# Recognizing a Tyrosine Beside an Arginine Cluster: A Minibinder Case Study

At the center of this site is a tyrosine, near the end of a target helix, that offers a binder two things at once: a broad aromatic ring and a backbone able to pair with a strand. Methionine and phenylalanine side chains lie nearby, and a cluster of arginines gives one flank a strong positive charge. The protein is a DUF3291 domain-containing protein from Pseudoflavitalea sp. G-6-1-2, and the sequence shown may be one domain of it.

Target sequence: MMEFHLAQINIAKMLAPADSPVMAEFMDNLDRINAIADQSEGFVWRLQEEAGNATSVRVYNDDFILVNMSVWTNADTLHQFTYQTAHSDIMRKRRQWFEKMQQMHMVLWYIPAGTTPSVEEAVARLDHVRQHGDTPYAFGFRSRFTPEQAREYINA

The binder is a minibinder of 92 residues.

Starting design: SLDDEDAVQAFVFVGDDVFLLTANEDGATVENLDKDSEPKFTVEQEKDGDTWTVKVTNSKSGDYTVLVVKLDGKVTLKEINDKKDSPFDFII

Predicted structure:
């Protein structure tokens, strides 16, 4: 039986350009925040460019959208990371940096273990959940799909 | 007290609101991280052995999240009933 990992992407809309004074405190903390993820149980991979983060990645032709994409061994490990509070200082200030999104801005999907997702694939998964709601192809935290359900759904 | 070094903490996400749960052997508390937030919320909590079950409900919308938090730090999402399309504002 093929082993699967869980991929996630989330996006956030900045209130000002990435290099502006408004965003400076958030940007100054990115290495610390990414290190928390890197050291978490079940962490597999995260999207990063030369600078060690994903701030130059663009989706939806929008310079104000920041992308975070990562791969985890399973839903439990991603959930443990999501609920841990080492970055509560940043969470408290999020409205100073990012606006509320009007559409779904996060999606999960299964990938074969040992592979990494592309940004193009992640956008397709996010578009899918926005259009159809949760399915075994693309879902949020409220859904409890298994890798087997995802495989069967795609092959159907 | 809930500020001792053995306390465990977890985020709780309910719609667009984020809460900080703090728990130890003696009790559990929930703080809304959005100081300007106006939604009324209720907290129902029950301890069984080394495990807290905590439900946070937005009284206006009826949206809620149930977390199970063990005192060793393990957090499990038991249930989410959230009618908003944006359950998380920011995940690293």

The central tyrosine is target Tyr83. In the starting design, binder Phe11, on the first strand, paired with it backbone to backbone and lay against its ring, with Phe13, Leu67, Val75 and Leu77 close by. Binder Glu31, Asp34 and Asp89 faced target Arg92, Arg94 and Arg95. The binder's C-terminal tail, a loop ending at residue 92, ran along a second patch that includes target Phe26, Ile33 and Phe81.

All structures here are computed, and every gain or loss in binding is a model's estimate, not a laboratory result. Each round started from the parent sequence, the best design so far.

## Round 1: Ile92→Tyr

Ile92, the last residue of the binder, rested on target Ile33 and Phe81. This substitution put a larger aromatic ring with a hydroxyl group there. Predicted binding was unchanged, and the parent sequence stayed as it was. Tyr92 left Ile33 and Phe81 and lay against Phe26 instead; one apolar contact had probably been traded for another.

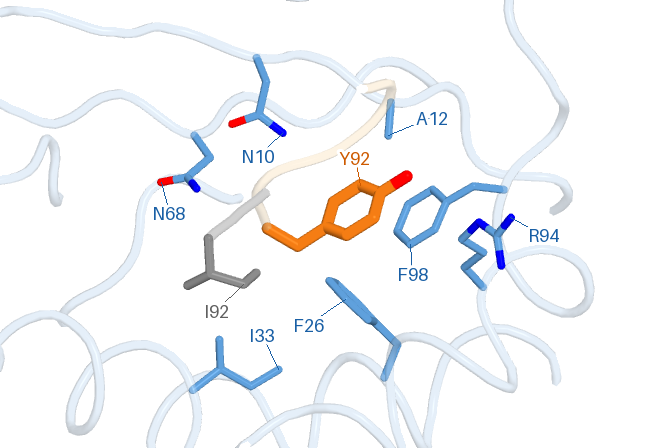
Close-up of binder Ile92→Tyr, with the old side chain in gray, the new one in orange and target residues, including Phe26 and Ile33, in blue. In every panel, a dashed line is a polar contact in that particular model; the description keeps to bonds found in a majority of the models.

## Round 2: Phe11→Tyr/Phe88→Trp

Phe11 paired with the backbone of target Tyr83, and its ring touched Tyr83, Gln84, Thr85, His87, Ser88 and Met91. Phe88, in the tail, lay against Thr82, Met106 and Phe141. Together, the two substitutions were expected to reduce affinity, so neither was kept. Tyr11 preserved the strand pairing and added a side-chain hydrogen bond to the backbone of Ser88, but lost His87. Trp88 exchanged Thr82 for Tyr83. Elsewhere, Val18 and Leu33 of the binder came away from Met91. A hydroxyl group in a largely apolar contact may have cost more than its new bond returned, though the pair cannot be separated.

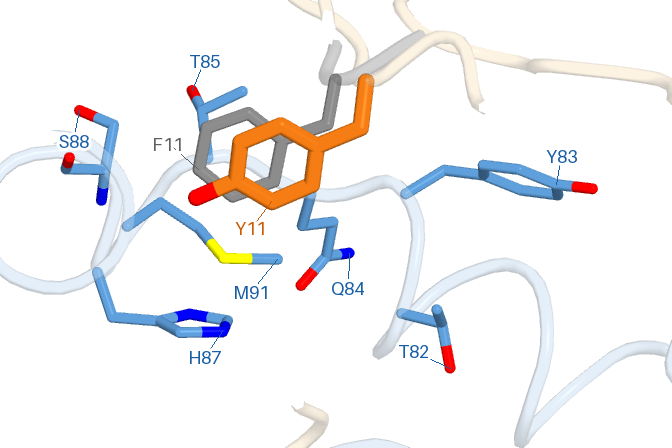
Close-up of binder Phe11→Tyr, with target Tyr83, Thr85, His87, Ser88 and Met91.

## Round 3: Leu20→Ile/Ile92→Thr

Leu20, on the second strand, touched target Thr85. Ile92 still sat on Ile33 and Phe81. The first substitution only reshaped an apolar side chain, while the second made the chain's end smaller and polar. Predicted affinity was higher, and both changes were carried forward. Thr92 kept Phe81 and formed a hydrogen bond with target Asn68, while Ile20 was left with marginal contacts. Binder Gln9 and Lys84 also gained hydrogen bonds, to Thr85 and to the backbone of Met101. A small polar side chain probably suits the neighborhood of Asn68, but the share owed to Ile20 is unknown.

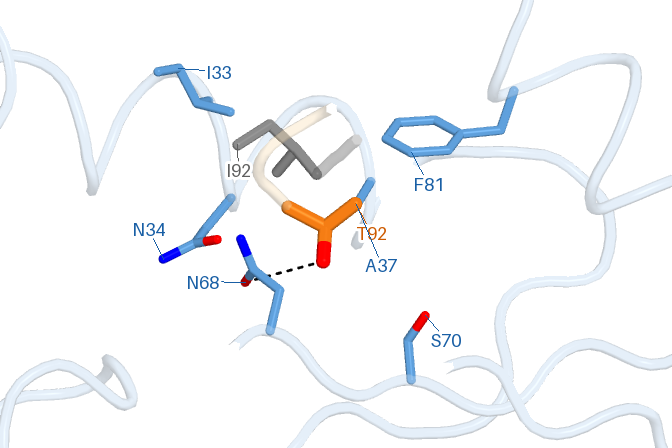
Close-up of binder Ile92→Thr, with target Ile33, Asn68 and Phe81.

## Round 4: Leu67→Phe/Phe88→Tyr

Leu67, on the sixth strand, lay against target Tyr83. Phe88 now leaned on Arg94, the tail having shifted slightly. One substitution enlarged an apolar side chain, and the other added a hydroxyl group to a ring. The modelled interaction got weaker, and the parent sequence was retained. Phe67 still met Tyr83, while Tyr88 moved to Thr82 and its backbone bonded to His105. Leu77 lost its contact with His79, and Thr92 exchanged Phe81 for Asn34. These mixed gains and losses do not clearly explain the result.

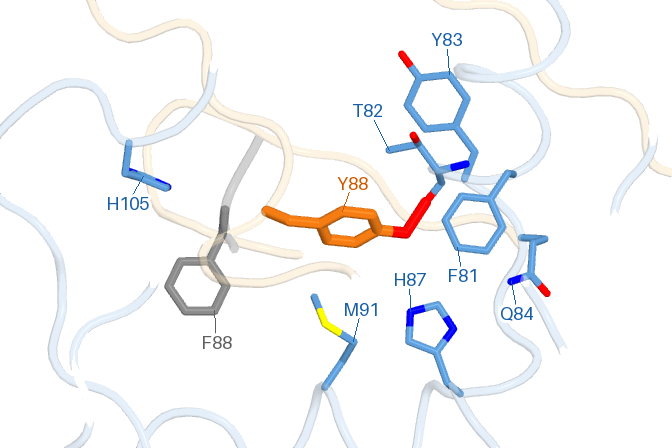
Close-up of binder Phe88→Tyr, with target Thr82, Met91 and His105.

## Round 5: Ile91→Tyr

Ile91, next to last in the tail, rested on target Phe26. Tyrosine offered a bigger, more polar surface in its place. The model saw no real difference in affinity, and isoleucine stayed. Tyr91 made only glancing contact with Asn10 and Asn68, and neighboring Thr92 lost Phe81. The contacts alone would have suggested a loss, so they do not explain the even result.

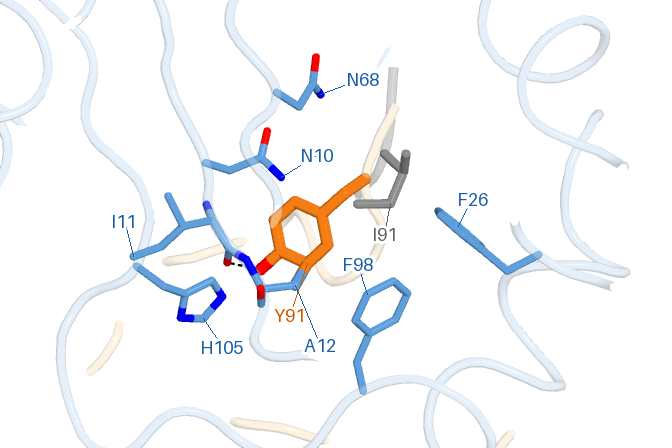
Close-up of binder Ile91→Tyr, with target Asn10, Phe26 and Asn68.

## Round 6: Asp89→Ile

Asp89 had faced arginines in the starting design, but in the current parent sequence it only grazed target Asn10 and His105. The substitution replaced its negative charge with a branched apolar side chain. It was expected to enhance affinity, and Ile89 joined the parent sequence. The new side chain settled against Asn10 and Thr82, and its backbone bonded to Asn68. Nearby, the side chain of Ser86 bonded to the backbone of His105, and the backbone of Pro87 bonded to Asn10. With no charged partner left, the aspartate was probably worth less here than an apolar group.

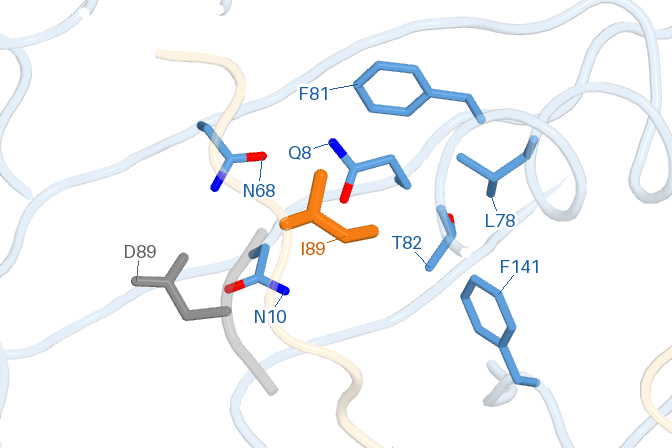
Close-up of binder Asp89→Ile, the old binder laid onto the new pose, with target Asn10, Asn68, Thr82 and Phe141.

## Round 7: Phe11→His/Asp17→Gln

Phe11 held the same wide contact around target Tyr83 as before. Asp17, at the start of the second strand, was only marginally in touch with Arg94. The substitutions gave position 11 a smaller, polar ring and removed a negative charge from position 17. They were expected to hurt, and both were dropped. His11 kept the strand pairing and formed side-chain hydrogen bonds to the backbone of Gln84 and to Ser88, yet it no longer lay against Gln84 or His87. Gln17 touched Arg94 as lightly as aspartate had. Lost apolar surface at position 11 is a likely cause, with some doubt left by the paired change.

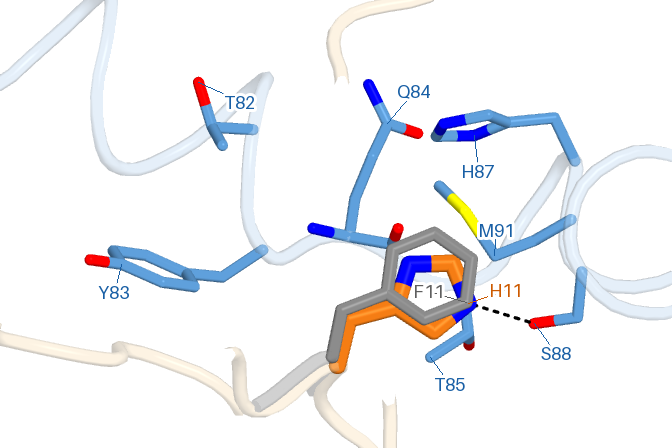
Close-up of binder Phe11→His, with target Tyr83, Gln84, His87 and Ser88.

## Round 8: Phe11→Ser/Lys83→Tyr

Here Phe11 gave way to a very small polar residue. Binder Lys83, in the loop leading to the tail, bonded through its backbone to target Arg142, and a tyrosine took its place. Predicted binding was reduced, and the parent sequence stood. Ser11 kept its backbone pairing and bonded to the backbone of Gln84, but every side-chain packing contact was gone. The binder's new Tyr83 lay against Met104 and Arg142 and bonded to Asp134, while Asp16 formed a salt bridge with Arg95. Those additions apparently did not make up for the missing ring.

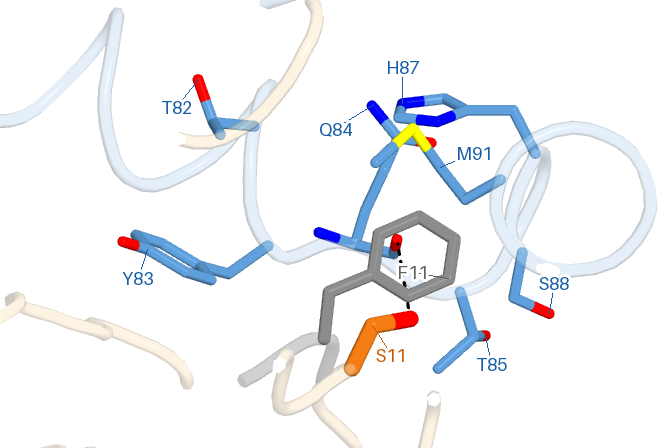
Close-up of binder Phe11→Ser, with target Tyr83, Gln84, Thr85 and Met91.

## Round 9: Ser86→Met/Pro87→Lys

Ser86 bonded through its side chain to the backbone of target His105 and lay against that residue. Pro87 touched Thr82, Met106 and Phe141, and its backbone bonded to Asn10. The substitutions brought in a long apolar side chain and a long charged one. Predicted affinity was far lower, and both were rejected. The model could not place this variant reliably, so there are no new contacts to read. A lysine charge beside Met106 and Phe141 is a plausible problem, but Met86 may share the blame.

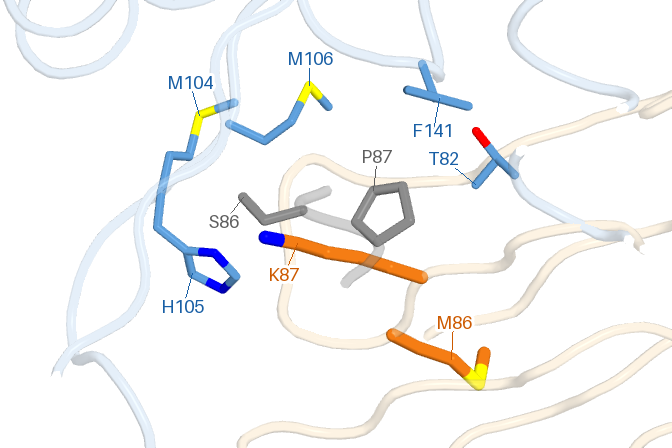
Close-up of binder Ser86→Met/Pro87→Lys, the variant laid onto the earlier design's pose, with target His105, Met106 and Phe141.

## Round 10: Phe88→Arg/Thr92→Val

After round 6 the tail sat differently. Phe88 now met target Ala12, Met91, Arg94 and Phe98. Thr92 lay against Phe26, Leu30 and Leu66, its side chain bonded to the backbone of Val67, and its own backbone bonded to Asn34 and Ala54. Arginine and valine took their places. The modelled interaction became much weaker, and neither was adopted. Again no dependable pose emerged. Arg88 would have brought positive charge toward Arg94, a likely source of repulsion, though the contribution of Val92 remains open.

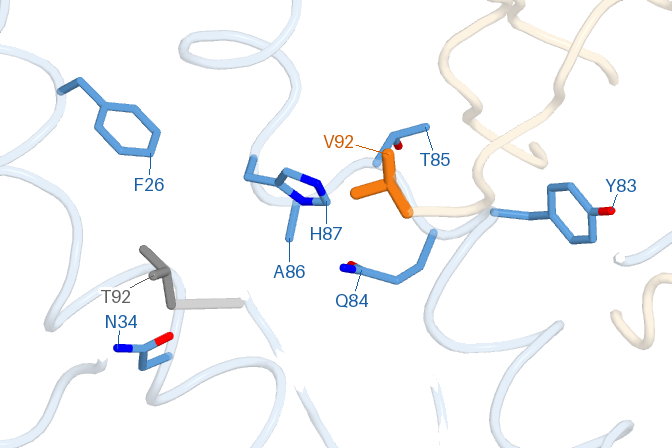
Close-up of binder Thr92→Val, the variant laid onto the earlier design's pose, with target Phe26 and Asn34.

## Round 11: Lys74→Thr

Lys74, on the seventh strand, only brushed target Gln80. Threonine is shorter and uncharged. Predicted binding was essentially unchanged, so lysine remained. Thr74 brushed Gln80 just as lightly, and Ile89 picked up a contact with Phe141. Little was probably at stake at a position so loosely engaged.

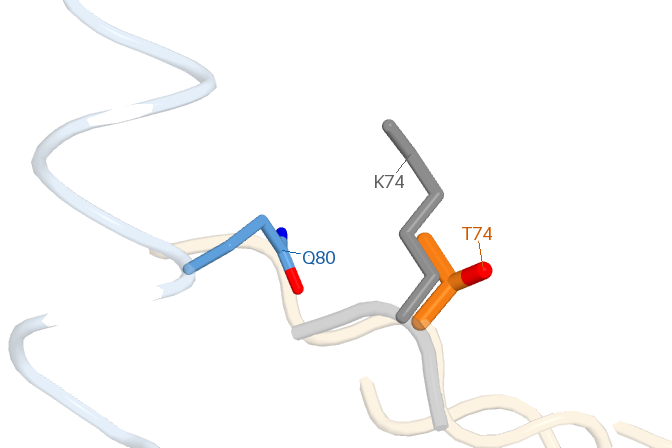
Close-up of binder Lys74→Thr, with target Gln80.

## Round 12: Phe11→Trp/Leu33→Asn

Phe11 was exchanged for the largest aromatic residue. Leu33, in a loop near the arginines, lay against target Met91 and Arg92 and became a polar asparagine. The pair was expected to hurt badly, and the parent sequence was kept. Trp11 retained the strand pairing but lost the rings of Tyr83 and His87, reaching Arg92 instead, while Gln9 and Phe13 lost contacts nearby. Asn33 gave up Met91 for hydrogen bonds to Arg92. The bulk of tryptophan may not fit where phenylalanine did, although Asn33 could also have contributed.

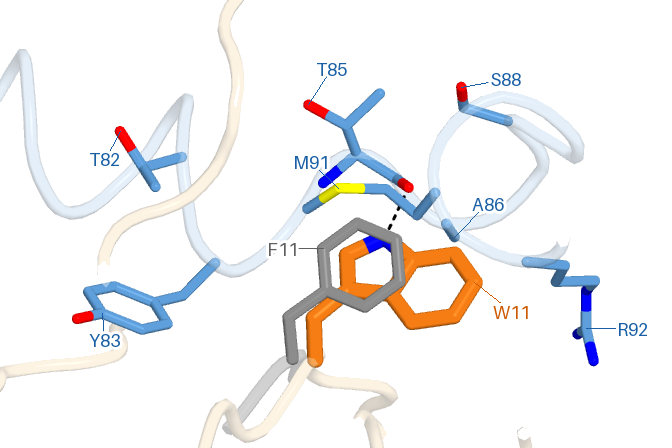
Close-up of binder Phe11→Trp, with target Tyr83, Thr85, Met91 and Arg92.

## Round 13: Leu21→Phe/Thr92→Tyr

Leu21, on the second strand, had no steady contact with the target. Thr92 held the contacts described in round 10. Both substitutions introduced aromatic rings. Predicted affinity was higher, and both entered the parent sequence. Tyr92 kept Phe26, Leu30, Leu66 and the two backbone bonds, adding Val67 and Asn68 but losing the threonine side chain's bond. Phe21 still met nothing on the target. The broader contact at the chain's end may have helped, but any effect of Phe21 within the binder cannot be ruled out.

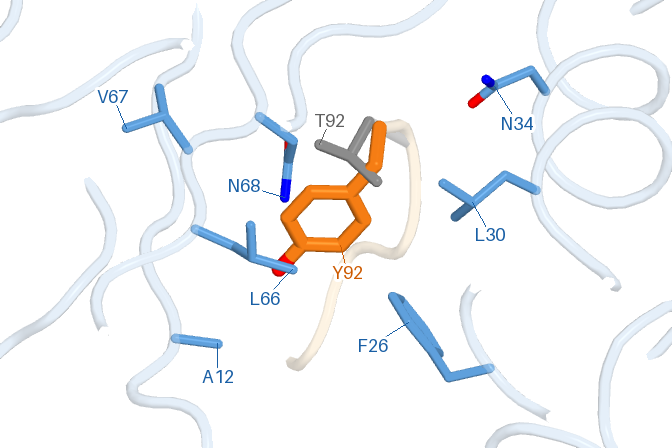
Close-up of binder Thr92→Tyr, with target Phe26, Leu30, Leu66, Val67 and Asn68.

## Round 14: Asp34→Gln/Tyr92→Ala

Asp34, in a loop, formed a salt bridge with target Arg94. Tyr92 was the ring just installed. The substitutions removed a charge at one site and nearly a whole side chain at the other. Predicted binding held level, and the parent sequence went on unaltered. Gln34 replaced the salt bridge with a hydrogen bond to Arg94. Ala92 kept only Leu66 but preserved the backbone bonds to Asn34 and Ala54. Those surviving bonds may be why the chain's end tolerated so small a residue.

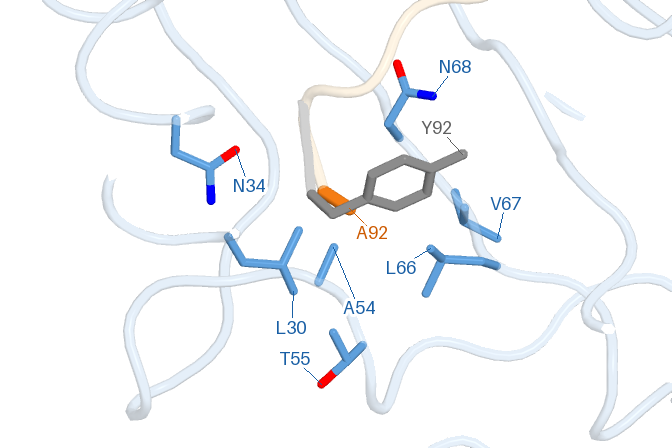
Close-up of binder Tyr92→Ala, with target Asn34, Ala54, Leu66 and Val67.

## Round 15: Val75→Gln

Val75, on the seventh strand, bonded through its backbone to target Gln80 and lay against Tyr83. Glutamine is longer and polar. The substitution was expected to reduce affinity, and valine was restored. Gln75 kept both contacts, so the listed interactions do not account for the loss. A polar amide may simply be a poorer neighbor for the Tyr83 ring.

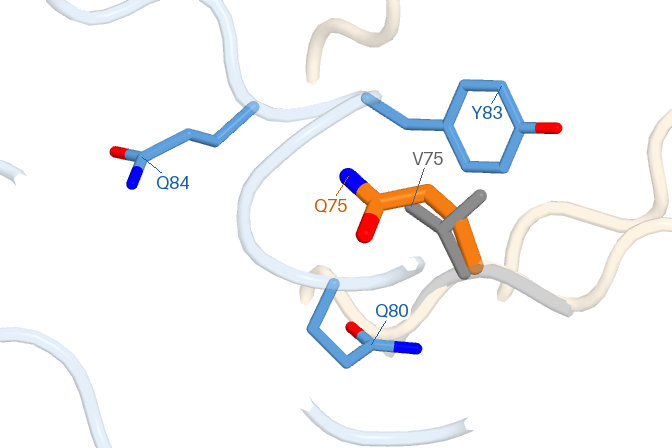
Close-up of binder Val75→Gln, with target Gln80 and Tyr83.

## Round 16: Phe88→Trp

Phe88 now rested on target Met91, Arg94 and Arg95. Tryptophan was tried here without a partner. The model gave no meaningful change in affinity, and phenylalanine stayed. Trp88 held Met91 and Arg94 and exchanged Arg95 for Phe98. Either aromatic ring probably serves against this mix of apolar and arginine side chains.

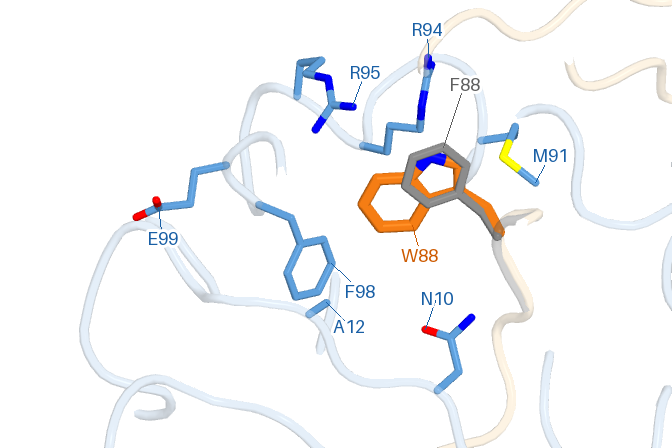
Close-up of binder Phe88→Trp, with target Met91, Arg94, Arg95 and Phe98.

## Round 17: Glu31→Tyr/Phe88→Asn

Glu31, on the third strand, formed a salt bridge with target Arg92. Phe88 kept its place by Met91 and the arginines. The substitutions swapped a charge for a ring and a ring for a small polar group. Predicted affinity was lower, and both were discarded. Tyr31 scarcely met Arg92, and Asn88 bonded to His105 in place of its former contacts. Lys84 also lost its bond to the backbone of Met101. Losing the charge pair with Arg92 is one likely cost, inseparable here from the loss of the ring.

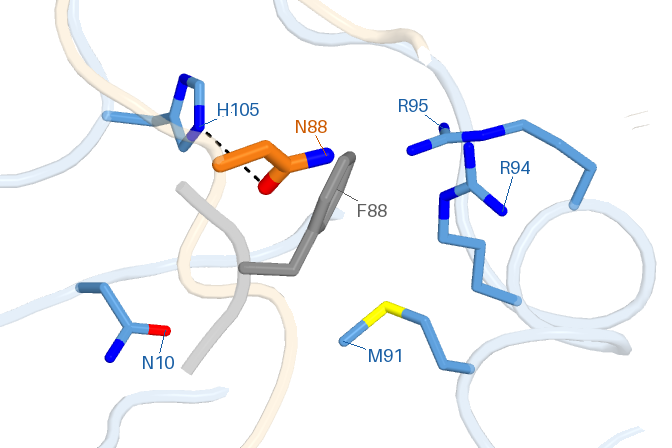
Close-up of binder Phe88→Asn, with target Met91, Arg94, Arg95 and His105.

## Round 18: Leu67→Ala/Phe90→Leu

Leu67 lay against target Tyr83. Phe90, in the tail, was surrounded by Phe26, His87, Ile90, Met91 and Phe98. Both substitutions made apolar side chains smaller or less aromatic. The modelled interaction got far weaker, and the parent sequence was left in place. Ala67 no longer reached the target steadily, and Leu90 lost Phe26 and Phe98. Less apolar contact at two places is a reasonable explanation, with no way to divide it between them.

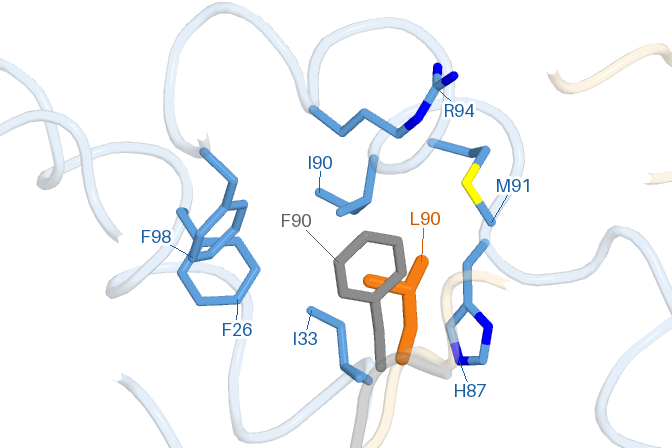
Close-up of binder Phe90→Leu, with target Phe26, His87, Met91 and Phe98.

## The Final Design

The best design was the parent sequence from round 13, carrying Leu20→Ile, Leu21→Phe, Asp89→Ile and, at position 92, isoleucine changed to threonine and then tyrosine. Its predicted affinity was far higher than that of the starting design.

Final design: SLDDEDAVQAFVFVGDDVFIFTANEDGATVENLDKDSEPKFTVEQEKDGDTWTVKVTNSKSGDYTVLVVKLDGKVTLKEINDKKDSPFIFIY

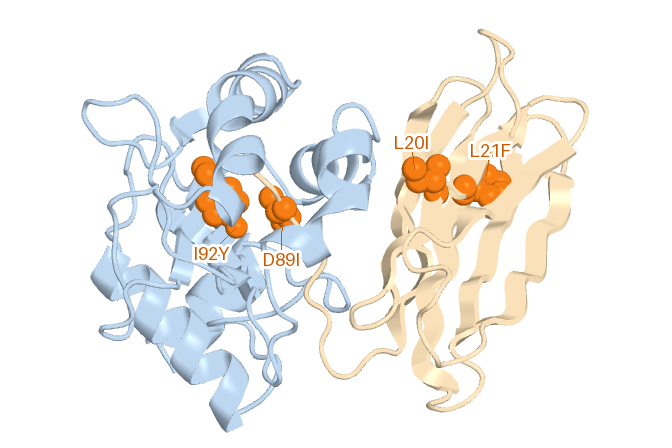
The whole final complex, with the target in pale blue, the binder in pale orange and the side chains that differ from the start as orange spheres.

## What This Target Wants from a Binder

The predictions favored a strand paired with target Tyr83 and apolar side chains around its ring. Phenylalanine at position 11 was the preferred anchor: tyrosine, histidine, serine and tryptophan all accompanied losses, though each came with a second change. Valine at 75 was better supported, because glutamine was tested alone. Leucine at 67 also appeared favorable, since both a larger and a smaller replacement belonged to losing pairs.

In the tail, isoleucine at 89 was the clearest gain, again from a single substitution. Position 88 favored a large aromatic ring; tryptophan matched phenylalanine when tested alone, whereas tyrosine, asparagine and arginine appeared only in weaker pairs. Phenylalanine at 90 seemed well suited to its apolar surroundings, and Ser86 and Pro87 were best left together. Position 92 was more forgiving: tyrosine was in the best design, but alanine, paired with another change, did about as well.

Toward the arginines, acidic side chains made sense, above all Glu31 facing Arg92. At position 34, glutamine seemed an acceptable stand-in for aspartate. What the predictions advised against was added positive charge near Arg94, polar groups against the Tyr83 ring, and the loss of apolar bulk from the tail. The value of Ile20 and Phe21 remains unresolved, as neither was tested alone.